Side-chain replacements in an antibody Fv against UPF0102 protein FHS79_001107

The target was the UPF0102 protein FHS79_001107 from Alphaproteobacteria.

Target sequence: MPGRRQRAERRGRWAEAAAALYLQAKGYRILARRVRTRVGEVDIVARHGDTLVFVEVKLRSTLDSGHQALHPAARQRIDAAARVLTPRYLGACTTTRIDAVLIRPWGWPQHLIAAWRETGRWT

Starting Fv, with heavy (HC) and light (LC) chains each numbered sequentially: VH: EVQLVQSGAEVKKPGESLKISCKGSGYDITEYAIAWVRQMPGKGLEWMGMILHMYDYTRYSPSFQGQVTISADKSITTAYLQWSSLKASDTAMYYCARGMHTPYSGEQYWGQGTLVTVSS VL: DIVMTQTPLSSPVTLGQPASISCRSSQSLLNDDGDNRLSWLQQRPGQPPRLLIYKASSRASGVPDRFSGSGAGTDFTLKISRVEAEDVGVYYCMQTVQLPFTFGGGTKVEIK

Backbone model:
Amino acid sequence: MPGRRQRAERRGRWAEAAAALYLQAKGYRILARRVRTRVGEVDIVARHGDTLVFVEVKLRSTLDSGHQALHPAARQRIDAAARVLTPRYLGACTTTRIDAVLIRPWGWPQHLIAAWRETGRWT
Amino acid sequence: EVQLVQSGAEVKKPGESLKISCKGSGYDITEYAIAWVRQMPGKGLEWMGMILHMYDYTRYSPSFQGQVTISADKSITTAYLQWSSLKASDTAMYYCARGMHTPYSGEQYWGQGTLVTVSS
Amino acid sequence: DIVMTQTPLSSPVTLGQPASISCRSSQSLLNDDGDNRLSWLQQRPGQPPRLLIYKASSRASGVPDRFSGSGAGTDFTLKISRVEAEDVGVYYCMQTVQLPFTFGGGTKVEIK
Repeated sequence: MPGRRQRAERRGRWAEAAAALYLQAKGYRILARRVRTRVGEVDIVARHGDTLVFVEVKLRSTLDSGHQALHPAARQRIDAAARVLTPRYLGACTTTRIDAVLIRPWGWPQHLIAAWRETGRWT
Repeated sequence: EVQLVQSGAEVKKPGESLKISCKGSGYDITEYAIAWVRQMPGKGLEWMGMILHMYDYTRYSPSFQGQVTISADKSITTAYLQWSSLKASDTAMYYCARGMHTPYSGEQYWGQGTLVTVSS
Repeated sequence: DIVMTQTPLSSPVTLGQPASISCRSSQSLLNDDGDNRLSWLQQRPGQPPRLLIYKASSRASGVPDRFSGSGAGTDFTLKISRVEAEDVGVYYCMQTVQLPFTFGGGTKVEIK
């Protein structure tokens, strides 16, 4: 049977691919995946209209754990990475946003727009 | 309600420095870029550039690159347009604006304008 | 840079009659998301510009339905079905498909 590392990596790649397909179906253009920087990796870089979107993909067993995935340390890492990546991907965009996509094996994806902000909302 | 309020009119001589301001209210200013637009007397509109407050990231029209400085102070929700040495050809009305991109909600907001007059 | 060309430069119109303004771009304004990134702005005398139309044909909030936009690609039109006294001013097209954003030269609408 496959090792734990190999199974975890396959599930992570599956979740990212599912999130990308889900976002494309919602009208997002995927610009890059698994973009690495010195301060972290961003799972998906996308554009929606005039907004450059940095997306964190999480594989979760329940929707309720999505709120706890908004830990301040995760926010700081993603914001630092977004700051480094913005000059490369911004193009003609005039705003940036950080989203989360929760992939559930037993349900539909959940999309938290503007994750880590009080204005964030699930869709 | 969203408002952009600009600093008052300025009368200057060539060679002087100037910094004009655009204060935003009624929204989270860090979420949106502010653009600056020039209108010379009797002429049309010119996009000068923008600042994205979240990351202090600026983009300039090539015509204005190196001619002006766009900056912001997030703590007082204010964007700035700045000259180190004014020329008579800088005489114009200057607007700040939010939502210059293609807005999804049809919302665009403009400041009232700042008239800058540069004459000897 | 994308060059935006407006015609006519001046449009004197009798009250209650239609006006039509053309805007042509040097490159397609069709974005990769399927929208034409063309806006129409109105500037009344002594006032800042005001958004009328975005995405070529969508009216901004609070804009009367006598204003309509049409076109795609490189050719766009703003129509005012019945010109009123408050419509006097200068109208600009603007592209937002790529930086720098650029405006047409303007069309002055006035009552004759």

All structures and outcomes described here are computed predictions, and none was tested experimentally.

The first design carried HC Y57N in CDR-H2, where the tyrosine lay against P87 and L90 of a target helix. Computed binding was essentially unchanged, and the starting Fv remained the parent, the best design so far. The asparagine touched target T86 and L90, while HC R59 gained a hydrogen bond to the backbone of target P87, perhaps offsetting the loss of the ring.

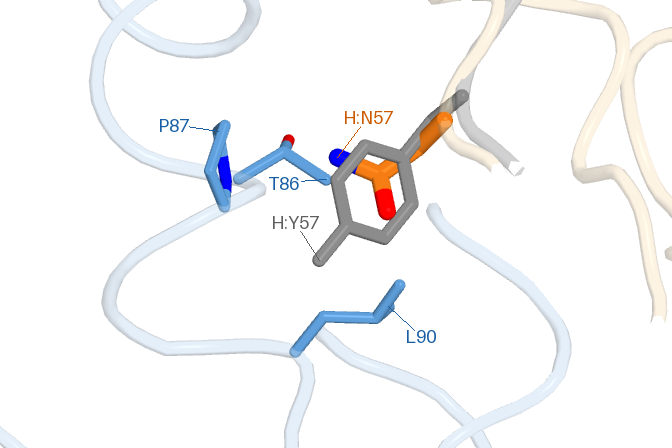
HC Y57N beside target T86, P87 and L90, with the old side chain gray, the new one orange and target residues blue. In every panel, a dashed line is a polar contact in that particular model; some don't hold up in repeat predictions, and the text doesn't count them.

In CDR-H3, HC H101R replaced a histidine that touched and hydrogen-bonded to target T94. This design was a better predicted binder and became the parent. The arginine formed a salt bridge with target D50 and contacted target A92, so its reach and positive charge probably suited this acidic loop. Elsewhere, HC E31 gained a backbone hydrogen bond with target T96, and LC D33 lost its salt bridge to target R47.

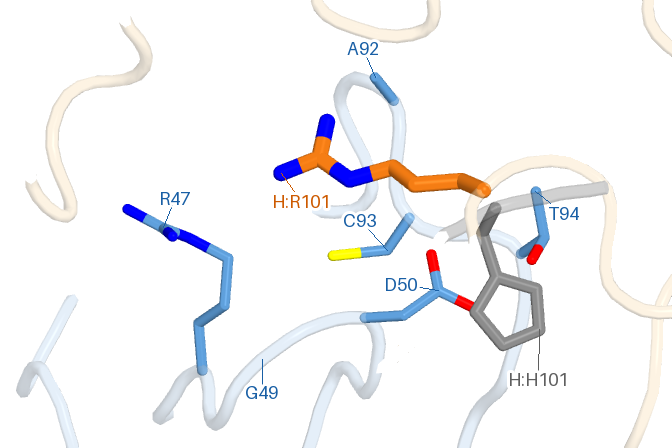
HC H101R with target R47, G49, D50, A92, C93 and T94.

HC L52H changed a CDR-H2 leucine that rested on target L90. Computed binding went down sharply, and the leucine was kept. The complex could not be modelled reliably, but a polar, rigid ring was plausibly a poor substitute in a hydrophobic contact between leucines.

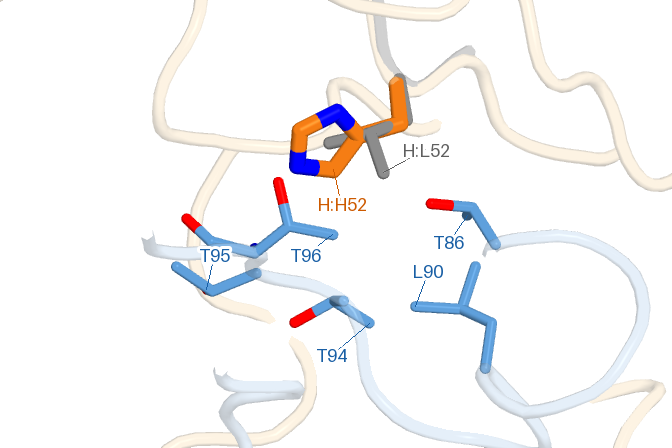
HC L52H with target T86, L90, T94, T95 and T96.

The next design combined HC M50V + HC L52Q + LC D32Y. In the parent, the methionine touched target T94, the leucine touched target L90, and the aspartate made a backbone hydrogen bond to target R29 and a salt bridge with target R47. The combination was far inferior by the score and was dropped. No dependable binding geometry emerged, and the cost of altered packing could not be separated from that of the lost charge.

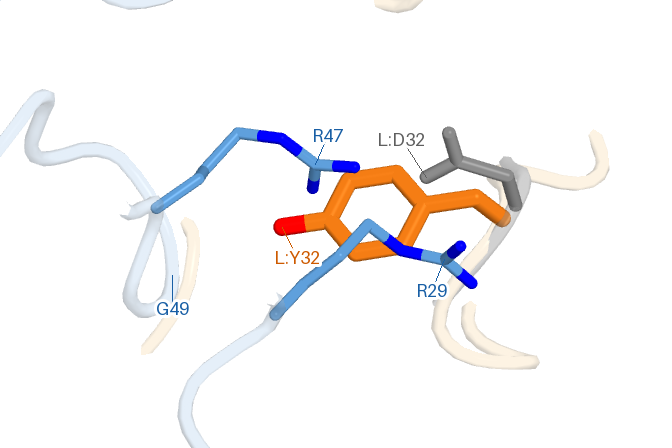
LC D32Y, laid onto the parent's pose, with target R29, R47 and G49.

LC F101V shortened a CDR-L3 side chain that sat against target T94. The result was a much poorer predicted binder, and the parent stood. Its placement on the target was uncertain; valine may have been too small to fill the ring's space or support the neighboring loops.

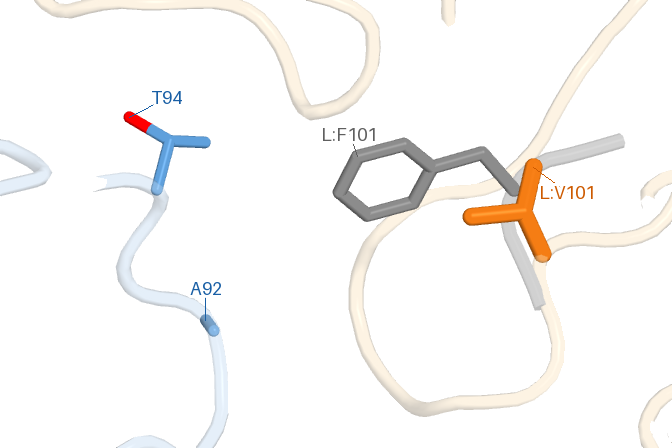
LC F101V with target A92 and T94.

HC M50V was then tried alone, again removing the methionine beside target T94. Computed binding fell steeply, so methionine stayed. This replacement was thus sufficient for a loss like that of the earlier combination, although its partners there were not thereby shown to be harmless. With no trustworthy complex to inspect, one possible reason was that a short, branched side chain disturbed packing beneath the binding loops.

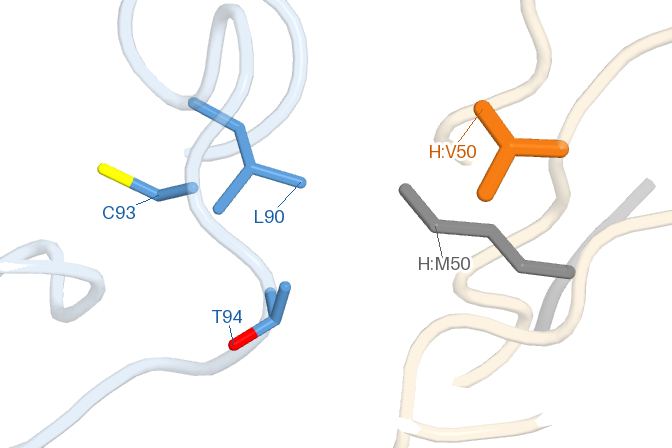
HC M50V with target L90, C93 and T94.

Another design joined HC Y55F + LC D32S + LC R37Q. The CDR-H2 tyrosine lay across target A82, R83, T86 and T96; in CDR-L1, the aspartate bonded to target R29 and R47, and the arginine only grazed target G49. The design was about level with the parent by the score and was not adopted. Phenylalanine kept the ring's contacts, adding contact with target F54 and a backbone hydrogen bond to target R83. Serine hydrogen-bonded to target R47, and glutamine made no lasting contact. LC D33 took over the salt bridge to target R47, which may have compensated for the missing aspartate.

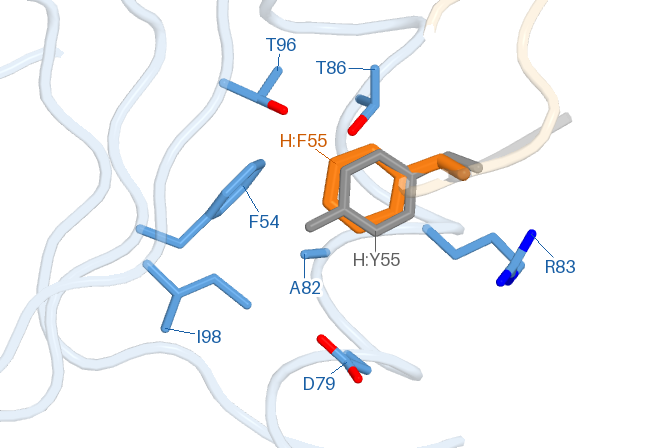
HC Y55F with target F54, D79, A82, R83, T86, T96 and I98.

HC Y55N removed the same ring from its seat on target A82, R83, T86 and T96. Computed binding hardly moved, and the parent was retained. Asparagine touched and hydrogen-bonded to target T86, while HC M54 gained contact with target T96. These contacts apparently made up for the ring in this parent.

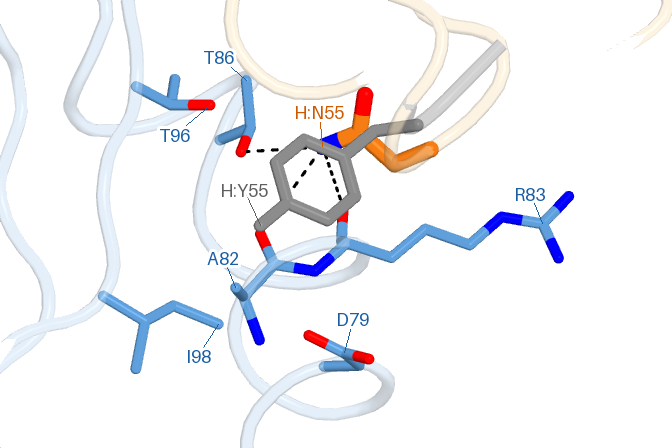
HC Y55N with target D79, A82, R83, T86, T96 and I98.

HC P103T replaced a CDR-H3 proline that only brushed target D50. The design was superior by the score and became the parent. Threonine packed against target G49 and hydrogen-bonded to the backbone of target D50, suggesting that this loop rewarded a hydrogen-bonding group that proline lacked. HC Y55 also gained a backbone hydrogen bond to target R83, while HC M50 lost its packing against target T94.

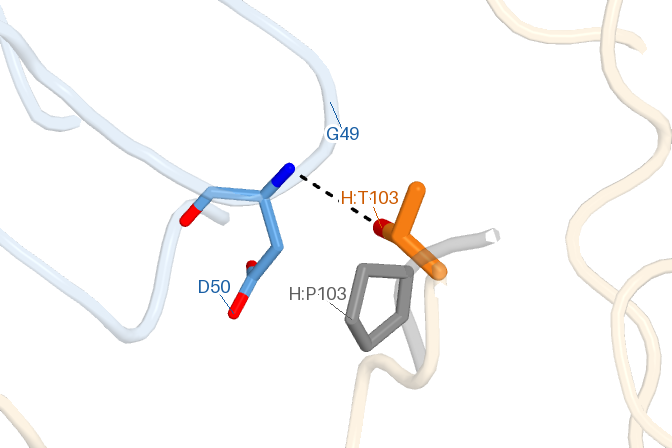
HC P103T with target G49 and D50.

Next came HC H53P + HC M54R + LC L99K. The histidine had no persistent target contact, the methionine lay against target D79 with a backbone hydrogen bond to target R83, and the CDR-L3 leucine skimmed target G91 and A92. Computed binding went up, and all three replacements were carried forward. Arginine formed a salt bridge with target D79, despite the nearby positive charge of target R75, and HC Y55 gained a hydrogen bond to the same aspartate. Lysine hydrogen-bonded to the backbone of target G91 and C93. Proline made no steady contact but might have shaped CDR-H2. The new polar contacts offered a likely reason, though no single replacement could be credited.

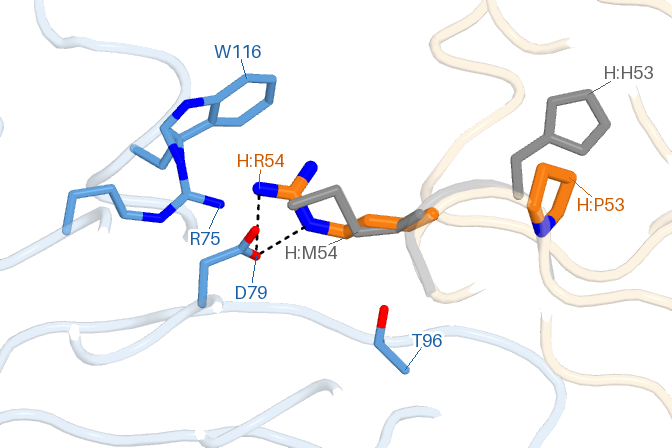
HC H53P + HC M54R with target R75, D79, T96 and W116.

HC E31R + HC R101T + HC Y104D altered several charges at once. The CDR-H1 glutamate paired with target R117 and bonded backbone to backbone with target T96, the arginine paired with target D50, and the tyrosine covered target H48 and G49. The design was a comparable predicted binder, and the parent stayed. HC R31 kept the backbone bond but faced like charges at target R97 and R117, and HC D104 scarcely reached target H48. HC T101 hydrogen-bonded to target D50 and T94, and LC D33 regained its salt bridge to target R47, so gains and losses may have cancelled.

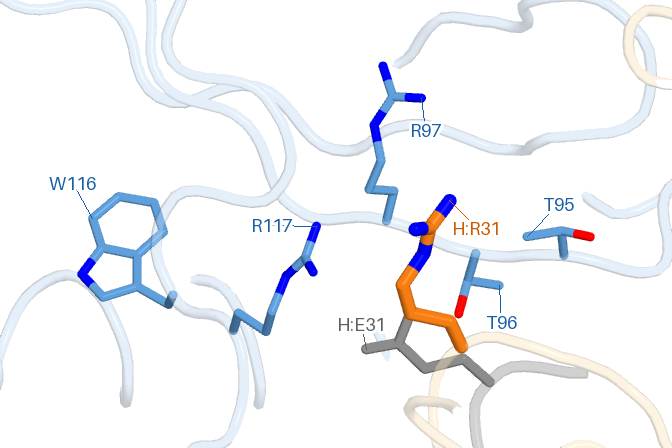
HC E31R with target T95, T96, R97, W116 and R117.

HC Y55L replaced the tyrosine that now hydrogen-bonded to target D79 as well as lying across target A82, R83, T86 and T96. This design was far inferior by the score and was set aside. Leucine kept contact with target T86 and T96 and the backbone bond to target R83, but lost the rest, and the salt bridge from HC E31 to target R117 disappeared. Ring loss alone was an inadequate explanation, since asparagine had been tolerated earlier. Possibly leucine offered neither an aromatic face nor a compensating polar group, or the tyrosine mattered more in this parent.

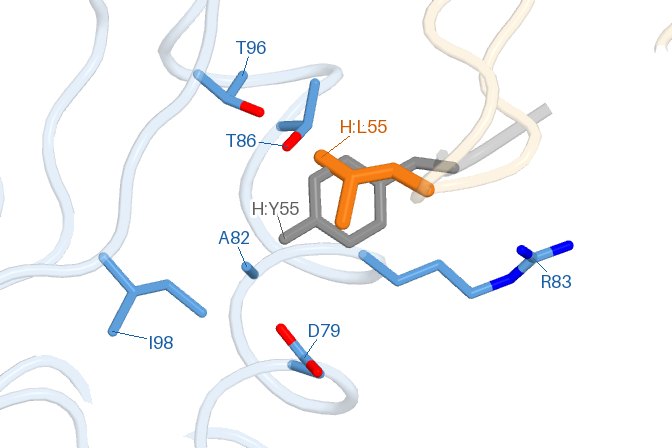
HC Y55L with target D79, A82, R83, T86, T96 and I98.

In HC D56F + HC Y104L + LC V97F, the original aspartate and valine made only glancing contact with target R83 and A92, respectively, while the tyrosine rested on target H48 and G49. The design was a poorer predicted binder and was not kept. Leucine preserved the tyrosine's contacts, and neither phenylalanine engaged the target further, so the added bulk seemingly bought nothing. HC R54 lost its backbone bond to target R83, and LC D33 gained salt bridges to target R29 and R47 as LC D32 lost its bridge to the former. The decline could not be assigned to one replacement.

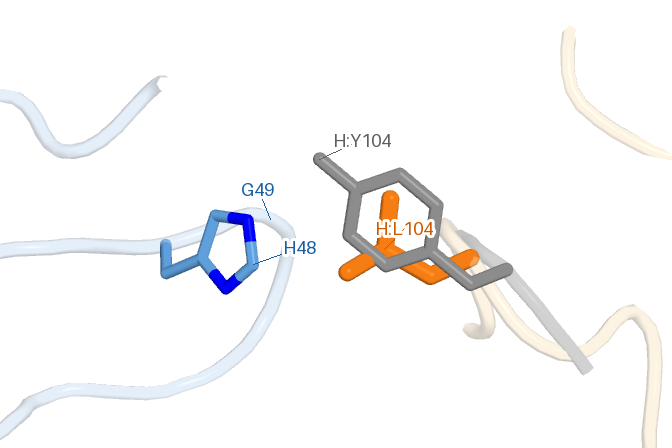
HC Y104L with target H48 and G49.

LC D33L changed a CDR-L1 aspartate that had no stable target contact in the parent. Computed binding went down greatly, and the aspartate was retained. Leucine just reached target R29, and the backbone bond between HC E31 and target T96 was lost. Local contacts did not explain so large an effect, although a negative charge near target R29 and R47 may have helped even without a fixed partner.

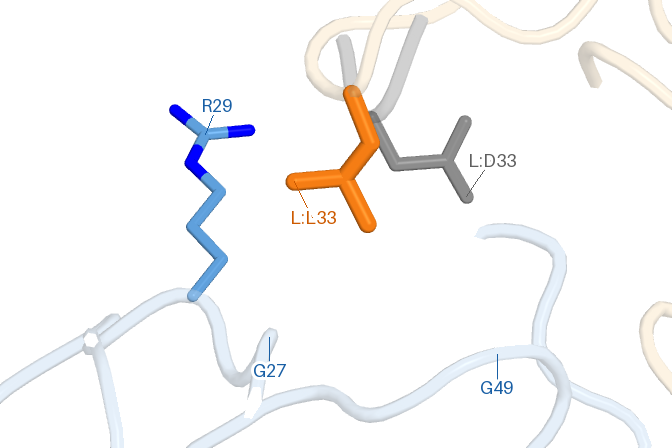
LC D33L with target G27, R29 and G49.

HC M50R + HC Y55R + HC Y57N changed the CDR-H2 surface facing the target helix. The methionine lightly touched target L90, HC Y55 spanned target D79, A82, R83, T86 and T96, and HC Y57 lay on target T86, P87 and L90. The design was a far poorer predicted binder and was discarded. No reliable pose was obtained. Since HC Y57N alone had been neutral in the starting Fv, the arginines were likelier causes, perhaps through crowding or repulsion from target R83, but neither was tested alone.

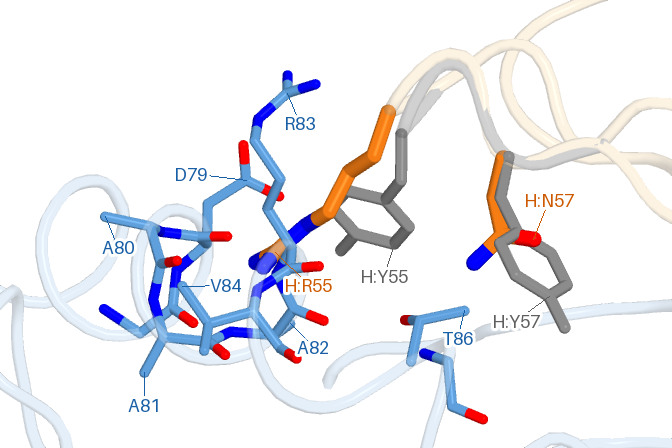
HC Y55R + HC Y57N, laid onto the parent's pose, with target residues including D79, A82, R83, T86 and P87.

The best design overall carried HC H53P + HC M54R + HC H101R + HC P103T + LC L99K. It was a far better predicted binder than the starting Fv, and its interface was modelled with confidence.

Final sequence: VH: EVQLVQSGAEVKKPGESLKISCKGSGYDITEYAIAWVRQMPGKGLEWMGMILPRYDYTRYSPSFQGQVTISADKSITTAYLQWSSLKASDTAMYYCARGMRTTYSGEQYWGQGTLVTVSS VL: DIVMTQTPLSSPVTLGQPASISCRSSQSLLNDDGDNRLSWLQQRPGQPPRLLIYKASSRASGVPDRFSGSGAGTDFTLKISRVEAEDVGVYYCMQTVQKPFTFGGGTKVEIK

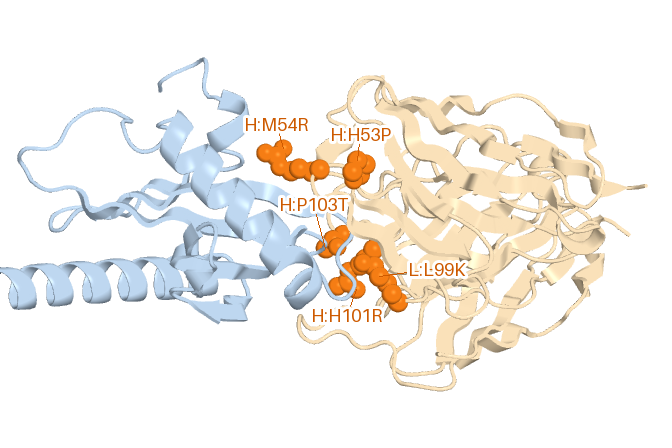
The whole final complex, with the target pale blue, the binder pale orange and side chains that differ from the start as orange spheres.

Taken together, the predictions favored a binder that paired its backbone, at HC E31 and HC A33, with target T96 and T94, and placed hydrophobic side chains around target L90 and T94: methionine at HC 50, leucine at HC 52 and phenylalanine at LC 101. Around this center they favored polar partners, with arginine at HC 101 and threonine at HC 103 for the target D50 loop, and acidic CDR-L1 residues near target R29 and R47. Arginine at HC 54 for target D79 and lysine at LC 99 for the backbone of target G91 and C93 were favored as a set with HC P53. Against the target helix, HC 55 accepted an aromatic ring or, in an earlier parent, asparagine, and HC 57 accepted tyrosine or asparagine. The predictions argued against valine at HC 50 or LC 101, histidine at HC 52, and leucine at HC 55 or LC 33.